The target is translation initiation factor 1 (EIF-1/SUI1) from Prochlorococcus: MSKGGWSEFNDPLKTIGSNTQNSVTPKGKRQVRLERTRSGKKGKLVTVIKGLELEQVEAKKILKNLKIACGTGGAVKGDFLELQGDQISKAQNFLLKEGFRPKQSGG

The starting design is a 78-residue minibinder: GPPPPLPEYEGNYEYLMAYFEMLQEAIAEVIGDDEEEEMDEVAAVVRRIQEAGDNTAVIARNLRILYRLYERLAAKRQ

The predicted pose of the binder on its target:
């Protein structure tokens, strides 16, 4: 009778905050890249954010806040985010506040 | 607490931009994921502020518009 089934009954990985199953890499260690590029036949300027390592629900939440901070539209594109226009500075500031350490790449 | 409305003066540029950042954060807290039309309205006003340069009168006017959008969004959260 071991009410001593004290094997690890306090495992915190159960269903609490089901969205906590994003990447196990701490936000500050993720390889987040910001880059300006051109998209489509008209070559519209966009800002691409890669390396956030977020599942889709969390990526949409981050995108919502980025659109407000930048005053622009955007979309989740697979595993990266796209914002209309040159949003490097505002996106970098926002991501720093969120605990990421983004680096600008490309030109 | 909820952000206060902008006073009836235009203020200096630094004050207006600090108020702008505060209001953007407040809107992000109250806007829902399914409120895309409201998001587009917010984004348009934010862009007008960003494009105003140092024209504090234009900035202040658009901040009052943005504040009214915030009030509408916050009321829906009830």
């Amino acid at each position: 009778m071991s009410k001593g089934g004290w094997s690890e009954f306090n495992d915190p990985l159960k269903t609490i905050g089901s969205n906590t199953q994003n990447s196990v890499t701490p936000k500050g260690k993720r390889q987040v890249r910001l880059e300006r590029t051109r998209s489509g036949k008209k070559g519209k300027l966009v800002t691409v954010i890669k390396g956030l390592e977020l599942e889709q629900v969390e990526a949409k939440k981050i995108l919502k806040n980025l659109k407000i901070a930048c005053g622009t539209g955007g979309a989740v594109k697979g595993d990266f985010l796209e914002l209309q226009g040159d949003q490097i500075s505002k996106a970098q500031n926002f991501l720093l506040k969120e605990g990421f350490r983004p680096k600008q790449s490309g030109g | 607490g909820p952000p206060p409305p902008l006073p009836e003066y235009e203020g200096n540029y630094e004050y207006l931009m600090a108020y702008f950042e505060m209001l953007q954060e407040a809107i992000a807290e109250v806007i829902g994921d399914d409120e895309e039309e409201e998001m587009d309205e917010v984004a348009a006003v934010v862009r007008r502020i960003q494009e105003a340069g140092d024209n504090t009168a234009v900035i202040a006017r658009n901040l009052r518009i943005l504040y009214r959008l915030y009030e509408r969004l916050a009321a829906k959260r009830q």

The site centres on a target helix carrying K64, K67, I68, A69 and C70, and on the loop that follows it, G71 to G73. The helical target residues K90 and K97 also lie at the site. All structures and binding outcomes here come from computed models of the interface, not from measurement.

In the starting binder, Q24 on helix 1 hydrogen bonds to the backbone of target I68, while loop residues I31 and D33 engage target K64. Binder helix 2 contributes M39 against the target helix, A43, V46 and R47 around target G71, and Q50 against target K90. Each round is compared with the parent sequence, meaning the best design up to that point.

## Round 1: Q24M

Q24M, on binder helix 1, is predicted to impair binding severely. The glutamine rests against target I68 and hydrogen bonds to its backbone. Methionine has similar reach but no side-chain donor, which may matter here, although the variant's placement is too uncertain to show its contacts. The starting design remains the parent sequence.

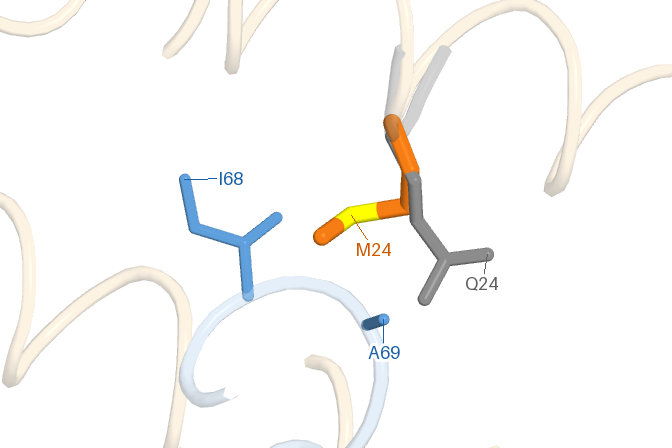
Q24M is laid onto the parent's pose near target I68 and A69, with the old side chain gray, the new one orange and target residues blue. In every panel, a dashed line is a polar contact in that particular model; a bond that most other predictions lack is treated as absent in the text.

## Round 2: D33Q

With D33Q in the binder loop, predicted binding is reduced. The aspartate forms a salt bridge with target K64, and the neutral variant yields no reliable bound arrangement. The charge pair plausibly helps position the starting design, and D33 stays.

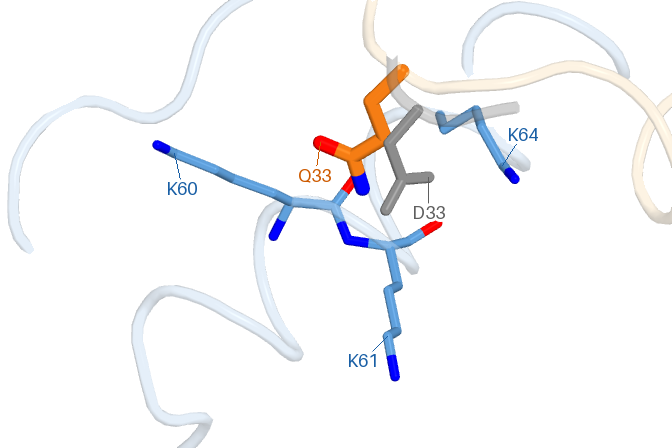
D33Q is shown with target K60, K61 and K64.

## Round 3: M39R

M39R, on binder helix 2, sharply reduces predicted binding. Methionine lies against target K64, K67 and I68, where a flexible nonpolar chain suits both the isoleucine and the lysines' hydrocarbon stems. The variant cannot be placed with confidence, but a positive charge between two lysines is a likely source of repulsion. The substitution is dropped.

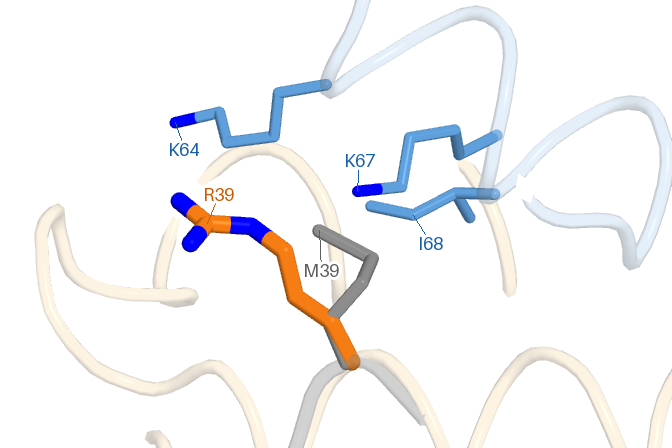
M39R is overlaid on the parent's pose beside target K64, K67 and I68.

## Round 4: V42Y

The helix 2 substitution V42Y is predicted to impair binding. Valine only grazes target I68, and the tyrosine variant has no dependable position on the target. A light contact need not imply spare room, and the ring may simply be too large. The parent sequence stands.

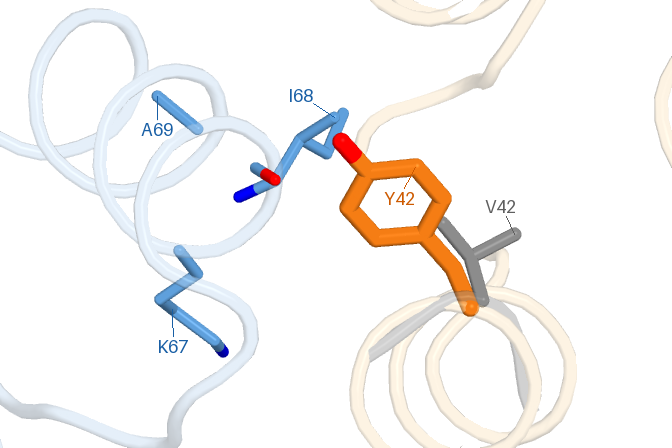
V42Y is superimposed on the parent's pose with target K67, I68 and A69.

## Round 5: Q50F

Q50F, further along helix 2, is predicted to improve binding. Glutamine contacts target K90, whereas phenylalanine contacts both K90 and C70. An aromatic face probably covers the cysteine and the nonpolar part of the lysine better than an amide does. Q50F enters the parent sequence.

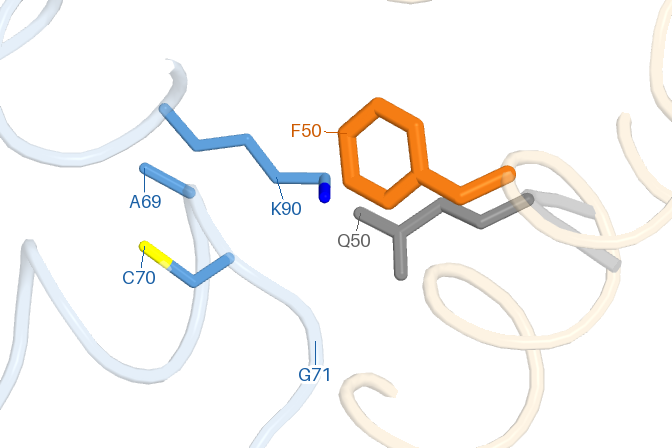
Q50F is shown with target A69, C70, G71 and K90.

## Round 6: A43I

With A43I on helix 2, predicted binding is greatly reduced. The alanine methyl sits against target G71, whose lack of a side chain allows a close approach. No trustworthy complex emerges for the variant, so crowding by the branched isoleucine in this parent is only an inference. The substitution is not carried forward from this round.

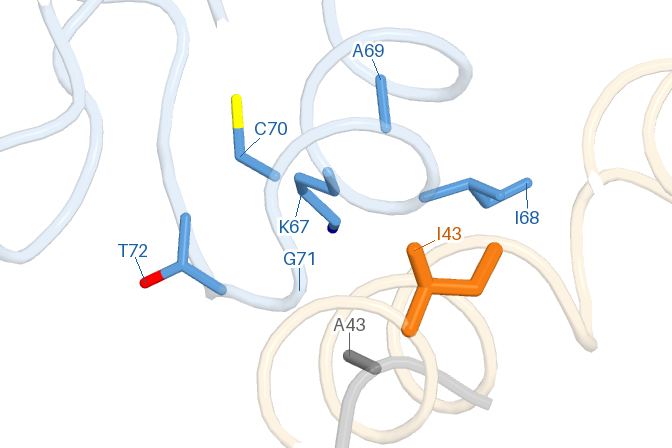
A43I is laid onto the parent's pose alongside target K67 through T72.

## Round 7: Q24D and A43N

Together, Q24D and A43N are predicted to impair binding severely. In the parent, Q24 hydrogen bonds to the backbone of target I68 and A69, and A43 meets target G71. The variant's contacts are unresolved. Aspartate is shorter than glutamine and cannot donate to backbone carbonyls, while asparagine may bury a polar group, so either could be responsible. Neither is kept.

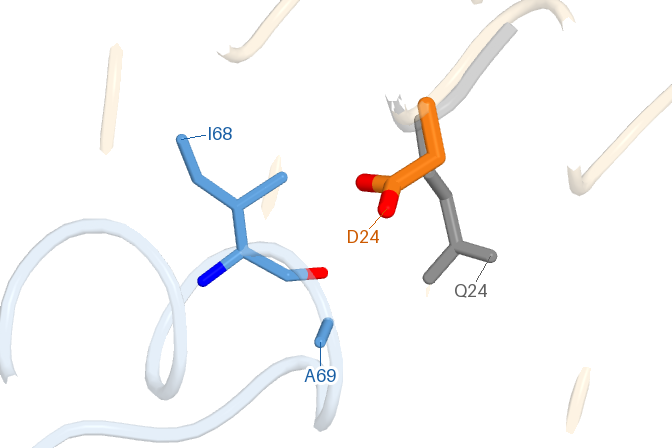
Q24D is overlaid on the parent's pose near target I68 and A69.

## Round 8: V42F

V42F causes a large drop in predicted binding. The parent's valine still only brushes target I68, and the variant fails to settle convincingly on the site. Both phenylalanine and tyrosine fare poorly here, which points to aromatic bulk more than to the tyrosine hydroxyl. V42 is retained.

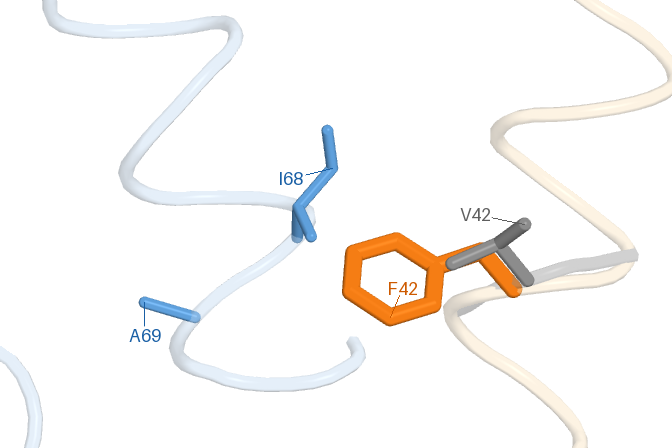
V42F is superimposed on the parent's pose beside target I68 and A69.

## Round 9: F50W

F50W is predicted to improve binding greatly. Tryptophan keeps the contact with target K90 and exchanges the one with C70 for a hydrogen bond to the backbone of A69. Its indole combines a broad aromatic face with an NH donor, which probably suits the exposed carbonyls at the end of a helix. W50 joins the parent sequence.

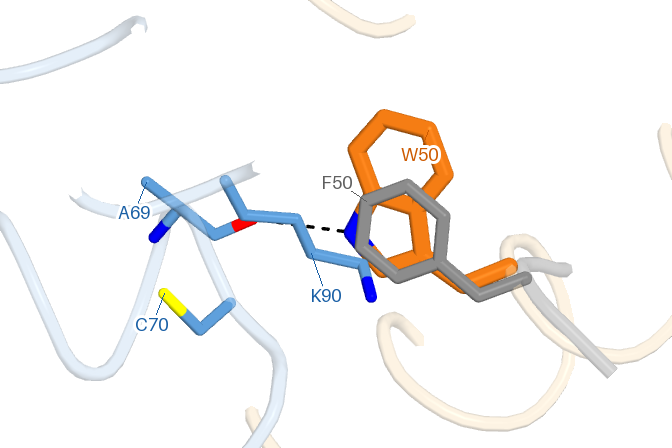
F50W is shown with target A69, C70 and K90.

## Round 10: Q24V and R47Y

Combining Q24V with R47Y on helix 2 strongly reduces predicted binding. In the parent, Q24 bonds to the backbone of target I68 and A69, and R47 now simply leans on target G71. The variant has no well-defined binding mode. Valine cannot make the glutamine's bonds and tyrosine may fit poorly beside the loop, but the effects cannot be separated. The pair is discarded.

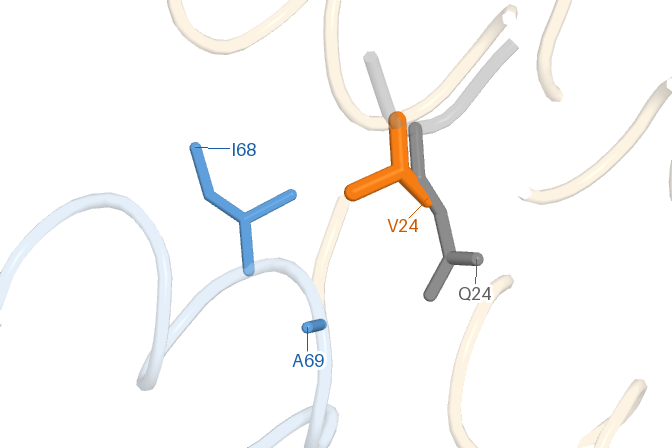
Q24V appears beside target I68 and A69.

## Round 11: Q24T and A43T

With Q24T and A43T, predicted binding is essentially unchanged. T24 still contacts target I68 but lacks the backbone hydrogen bonds, and T43 touches target G71 and T72 as alanine does. Binder M39 also loses target K67. The contacts do not explain why these losses cost so little, and compensation by T43 is possible but untested. The parent sequence stays as it is.

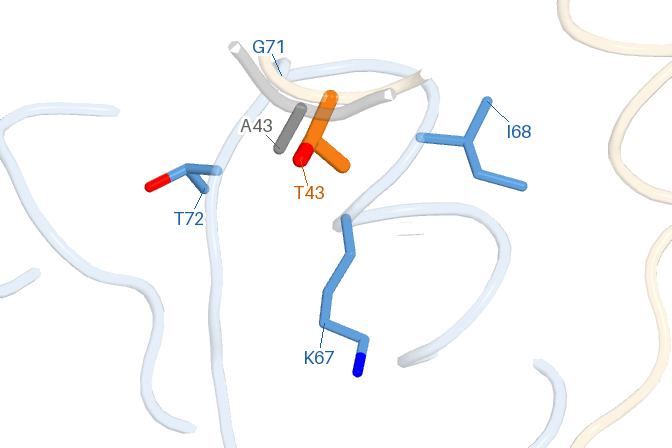
A43T is shown with target K67, I68, G71 and T72.

## Round 12: R47S

R47S leaves predicted binding about level. Arginine lies against target G71, which the much shorter serine scarcely reaches. Removing both length and charge has little effect, suggesting that this side chain contributes little in the current parent. The substitution is not adopted.

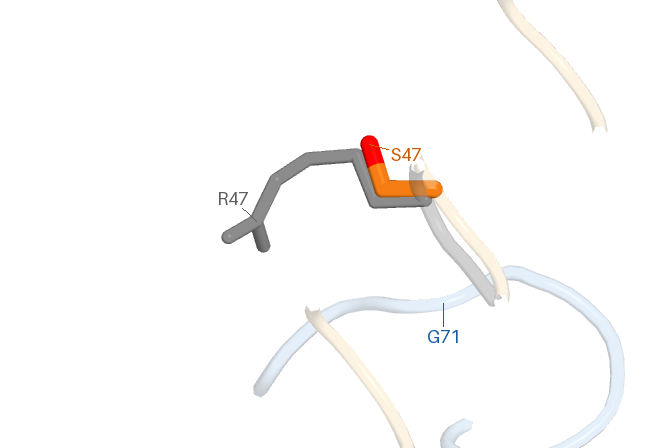
R47S appears next to target G71.

## Round 13: Q24I

Q24I is predicted to impair binding heavily. Isoleucine touches target I68 and A69 but cannot hydrogen bond to their backbone as glutamine does. Helix 2 also loses contacts: binder M39 with target K67, V42 with target I68, and A43 with target T72. Replacing the polar anchor with nonpolar bulk appears to disturb the seating of the other helix too. Q24 stays.

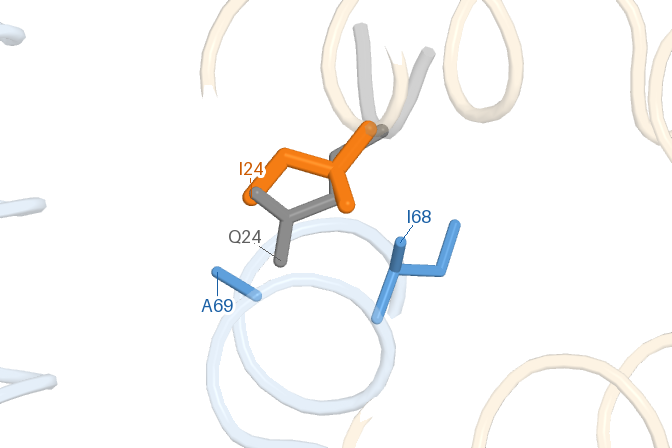
Q24I is shown with target I68 and A69.

## Round 14: Q24R and R47A

Pairing Q24R with R47A reduces predicted binding. R24 keeps contact with target I68 without the backbone bonds, A47 hardly reaches target G71, and binder V42 loses its contact with I68. Given the tolerance for serine at 47, Q24R is the likelier cause, though it is not tested alone. Both are set aside.

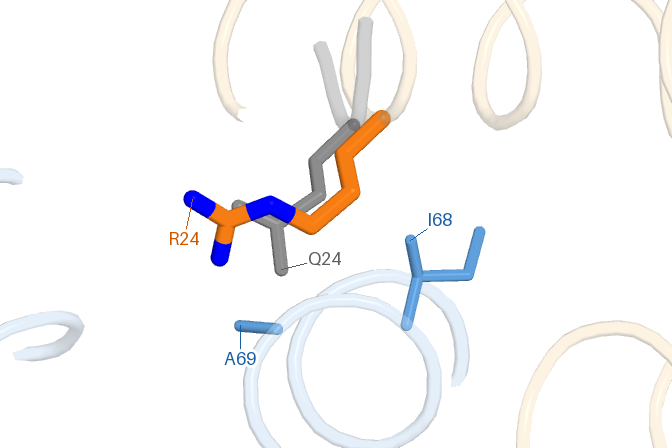
Q24R appears with target I68 and A69.

## Round 15: V42I and A43I

The adjacent substitutions V42I and A43I are predicted to improve binding. I42 maintains the valine's contact with target I68, while I43 keeps target G71 and T72 and additionally reaches K67. Broader nonpolar contact is a plausible explanation, and both enter the parent sequence.

A43I alone is strongly unfavorable in round 6, where the binder has V42 and F50. Either I42 or W50 may shift helix 2 enough to accommodate it, so the gain belongs to the pair in this background.

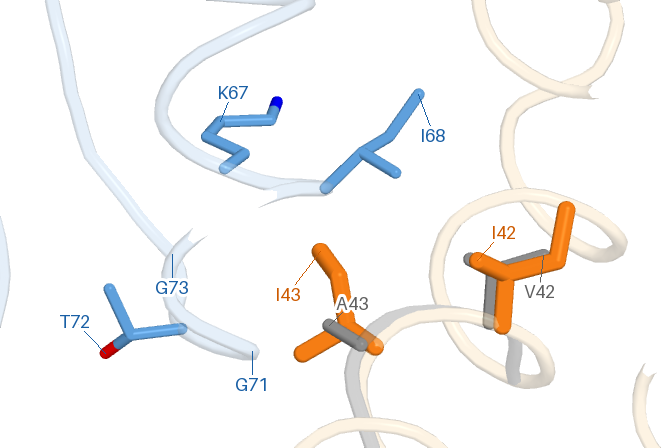
V42I and A43I are shown with target K67, I68, G71, T72 and G73.

## Round 16: E25Q

After E25Q on helix 1, predicted binding is much the same. Glutamate makes only marginal contact with target K97, and glutamine has no persistent target partner. The charge at 25 seems peripheral to the interface, and the parent sequence keeps E25.

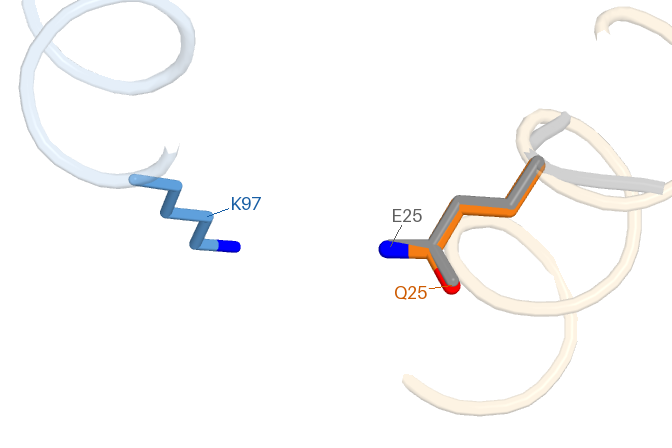
E25Q appears with target K97.

## Round 17: Q24M

Q24M, now made in the parent carrying I42, I43 and W50, greatly reduces predicted binding. Methionine lies against target I68 and A69 without the glutamine's backbone hydrogen bonds, and binder I42 loses contact with I68. In agreement with rounds 1 and 13, nonpolar contact seems a poor replacement for the amide. The substitution is rejected.

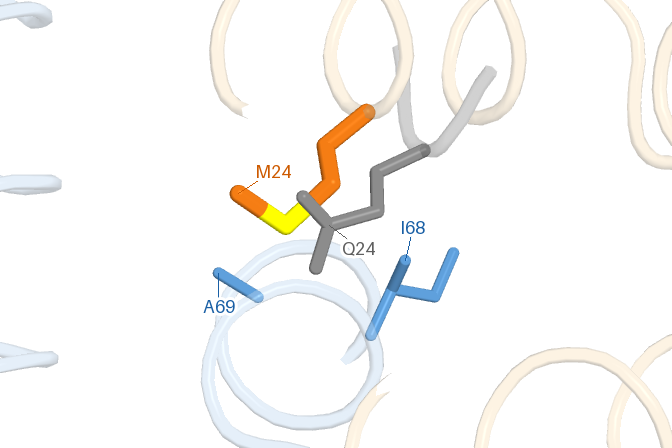
Q24M is shown beside target I68 and A69.

## Round 18: D33I and R47K

D33I with R47K makes no appreciable difference to predicted binding. D33 by now only skims target K64, and isoleucine lightly brushes K60 and K64. At 47, both arginine and lysine make minimal contact with target G71. Binder I42 loses target I68 at no evident cost.

The salt bridge of round 2 is already absent from this parent, which may explain why the acid can now be removed. Neither substitution is carried forward.

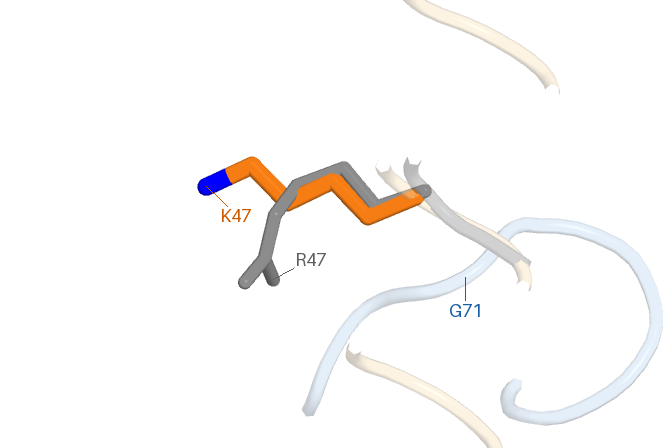
R47K is shown next to target G71.

## Round 19: I43D

I43D is predicted to impair binding severely. Isoleucine covers target K67, G71 and T72, whereas the aspartate variant cannot be reliably positioned. Despite the nearby lysine, a carboxylate pressed against this loop would probably lose hydration and face backbone carbonyls. I43 remains.

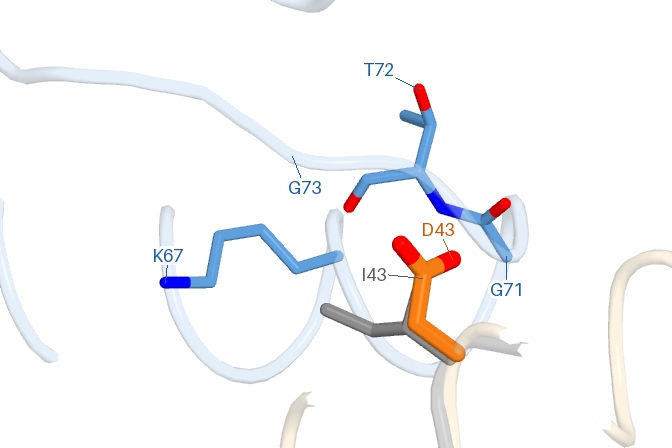
I43D is laid onto the parent's pose with target K67, G71, T72 and G73.

## The resulting design

The best design overall comes from round 15 and carries V42I, A43I and Q50W, with predicted binding greatly improved over the start and a confidently modelled interface. Its sequence is: GPPPPLPEYEGNYEYLMAYFEMLQEAIAEVIGDDEEEEMDEIIAVVRRIWEAGDNTAVIARNLRILYRLYERLAAKRQ

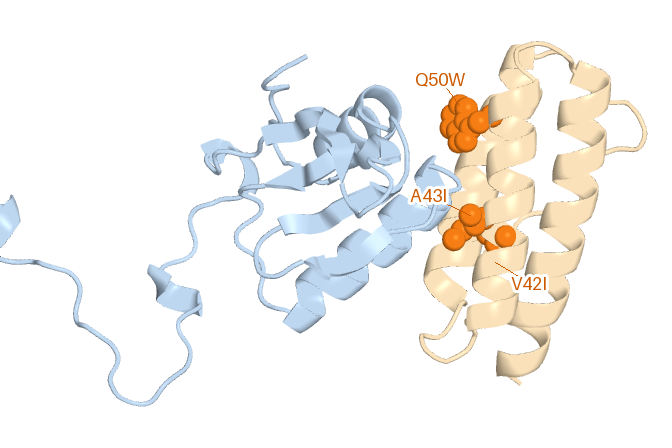
The whole final complex shows the target in pale blue and the binder in pale orange, with side chains that differ from the start as orange spheres.

## What the target asks of a binder

The predictions favor hydrogen bonds to the backbone at the end of the target helix, surrounded by closely fitted nonpolar contacts. Binder Q24 bonds to target I68 and A69, and binder W50 bonds to A69 while lying against target K90. At 50, an aromatic ring is favored, especially one with a donor. At 24, glutamine is the safest choice, matched only by threonine in combination with A43T.

Along binder helix 2, the favored side chains are nonpolar and moderate in size. M39 meets target K64 and I68, I42 meets I68, and I43 spans K67, G71 and T72. The two isoleucines are supported only as a pair alongside W50. The final model also has binder V46 against target G71, backbone hydrogen bonds from binder A28 and I31 to target K64, and a salt bridge from binder E21 to target K97, none of them tested by substitution.

Binder positions 25 and 47 tolerate some change, and an acid at 33 seems useful where it pairs with target K64. The predictions argue against nonpolar replacements at 24, positive charge at 39, aromatic rings at 42 and negative charge at 43.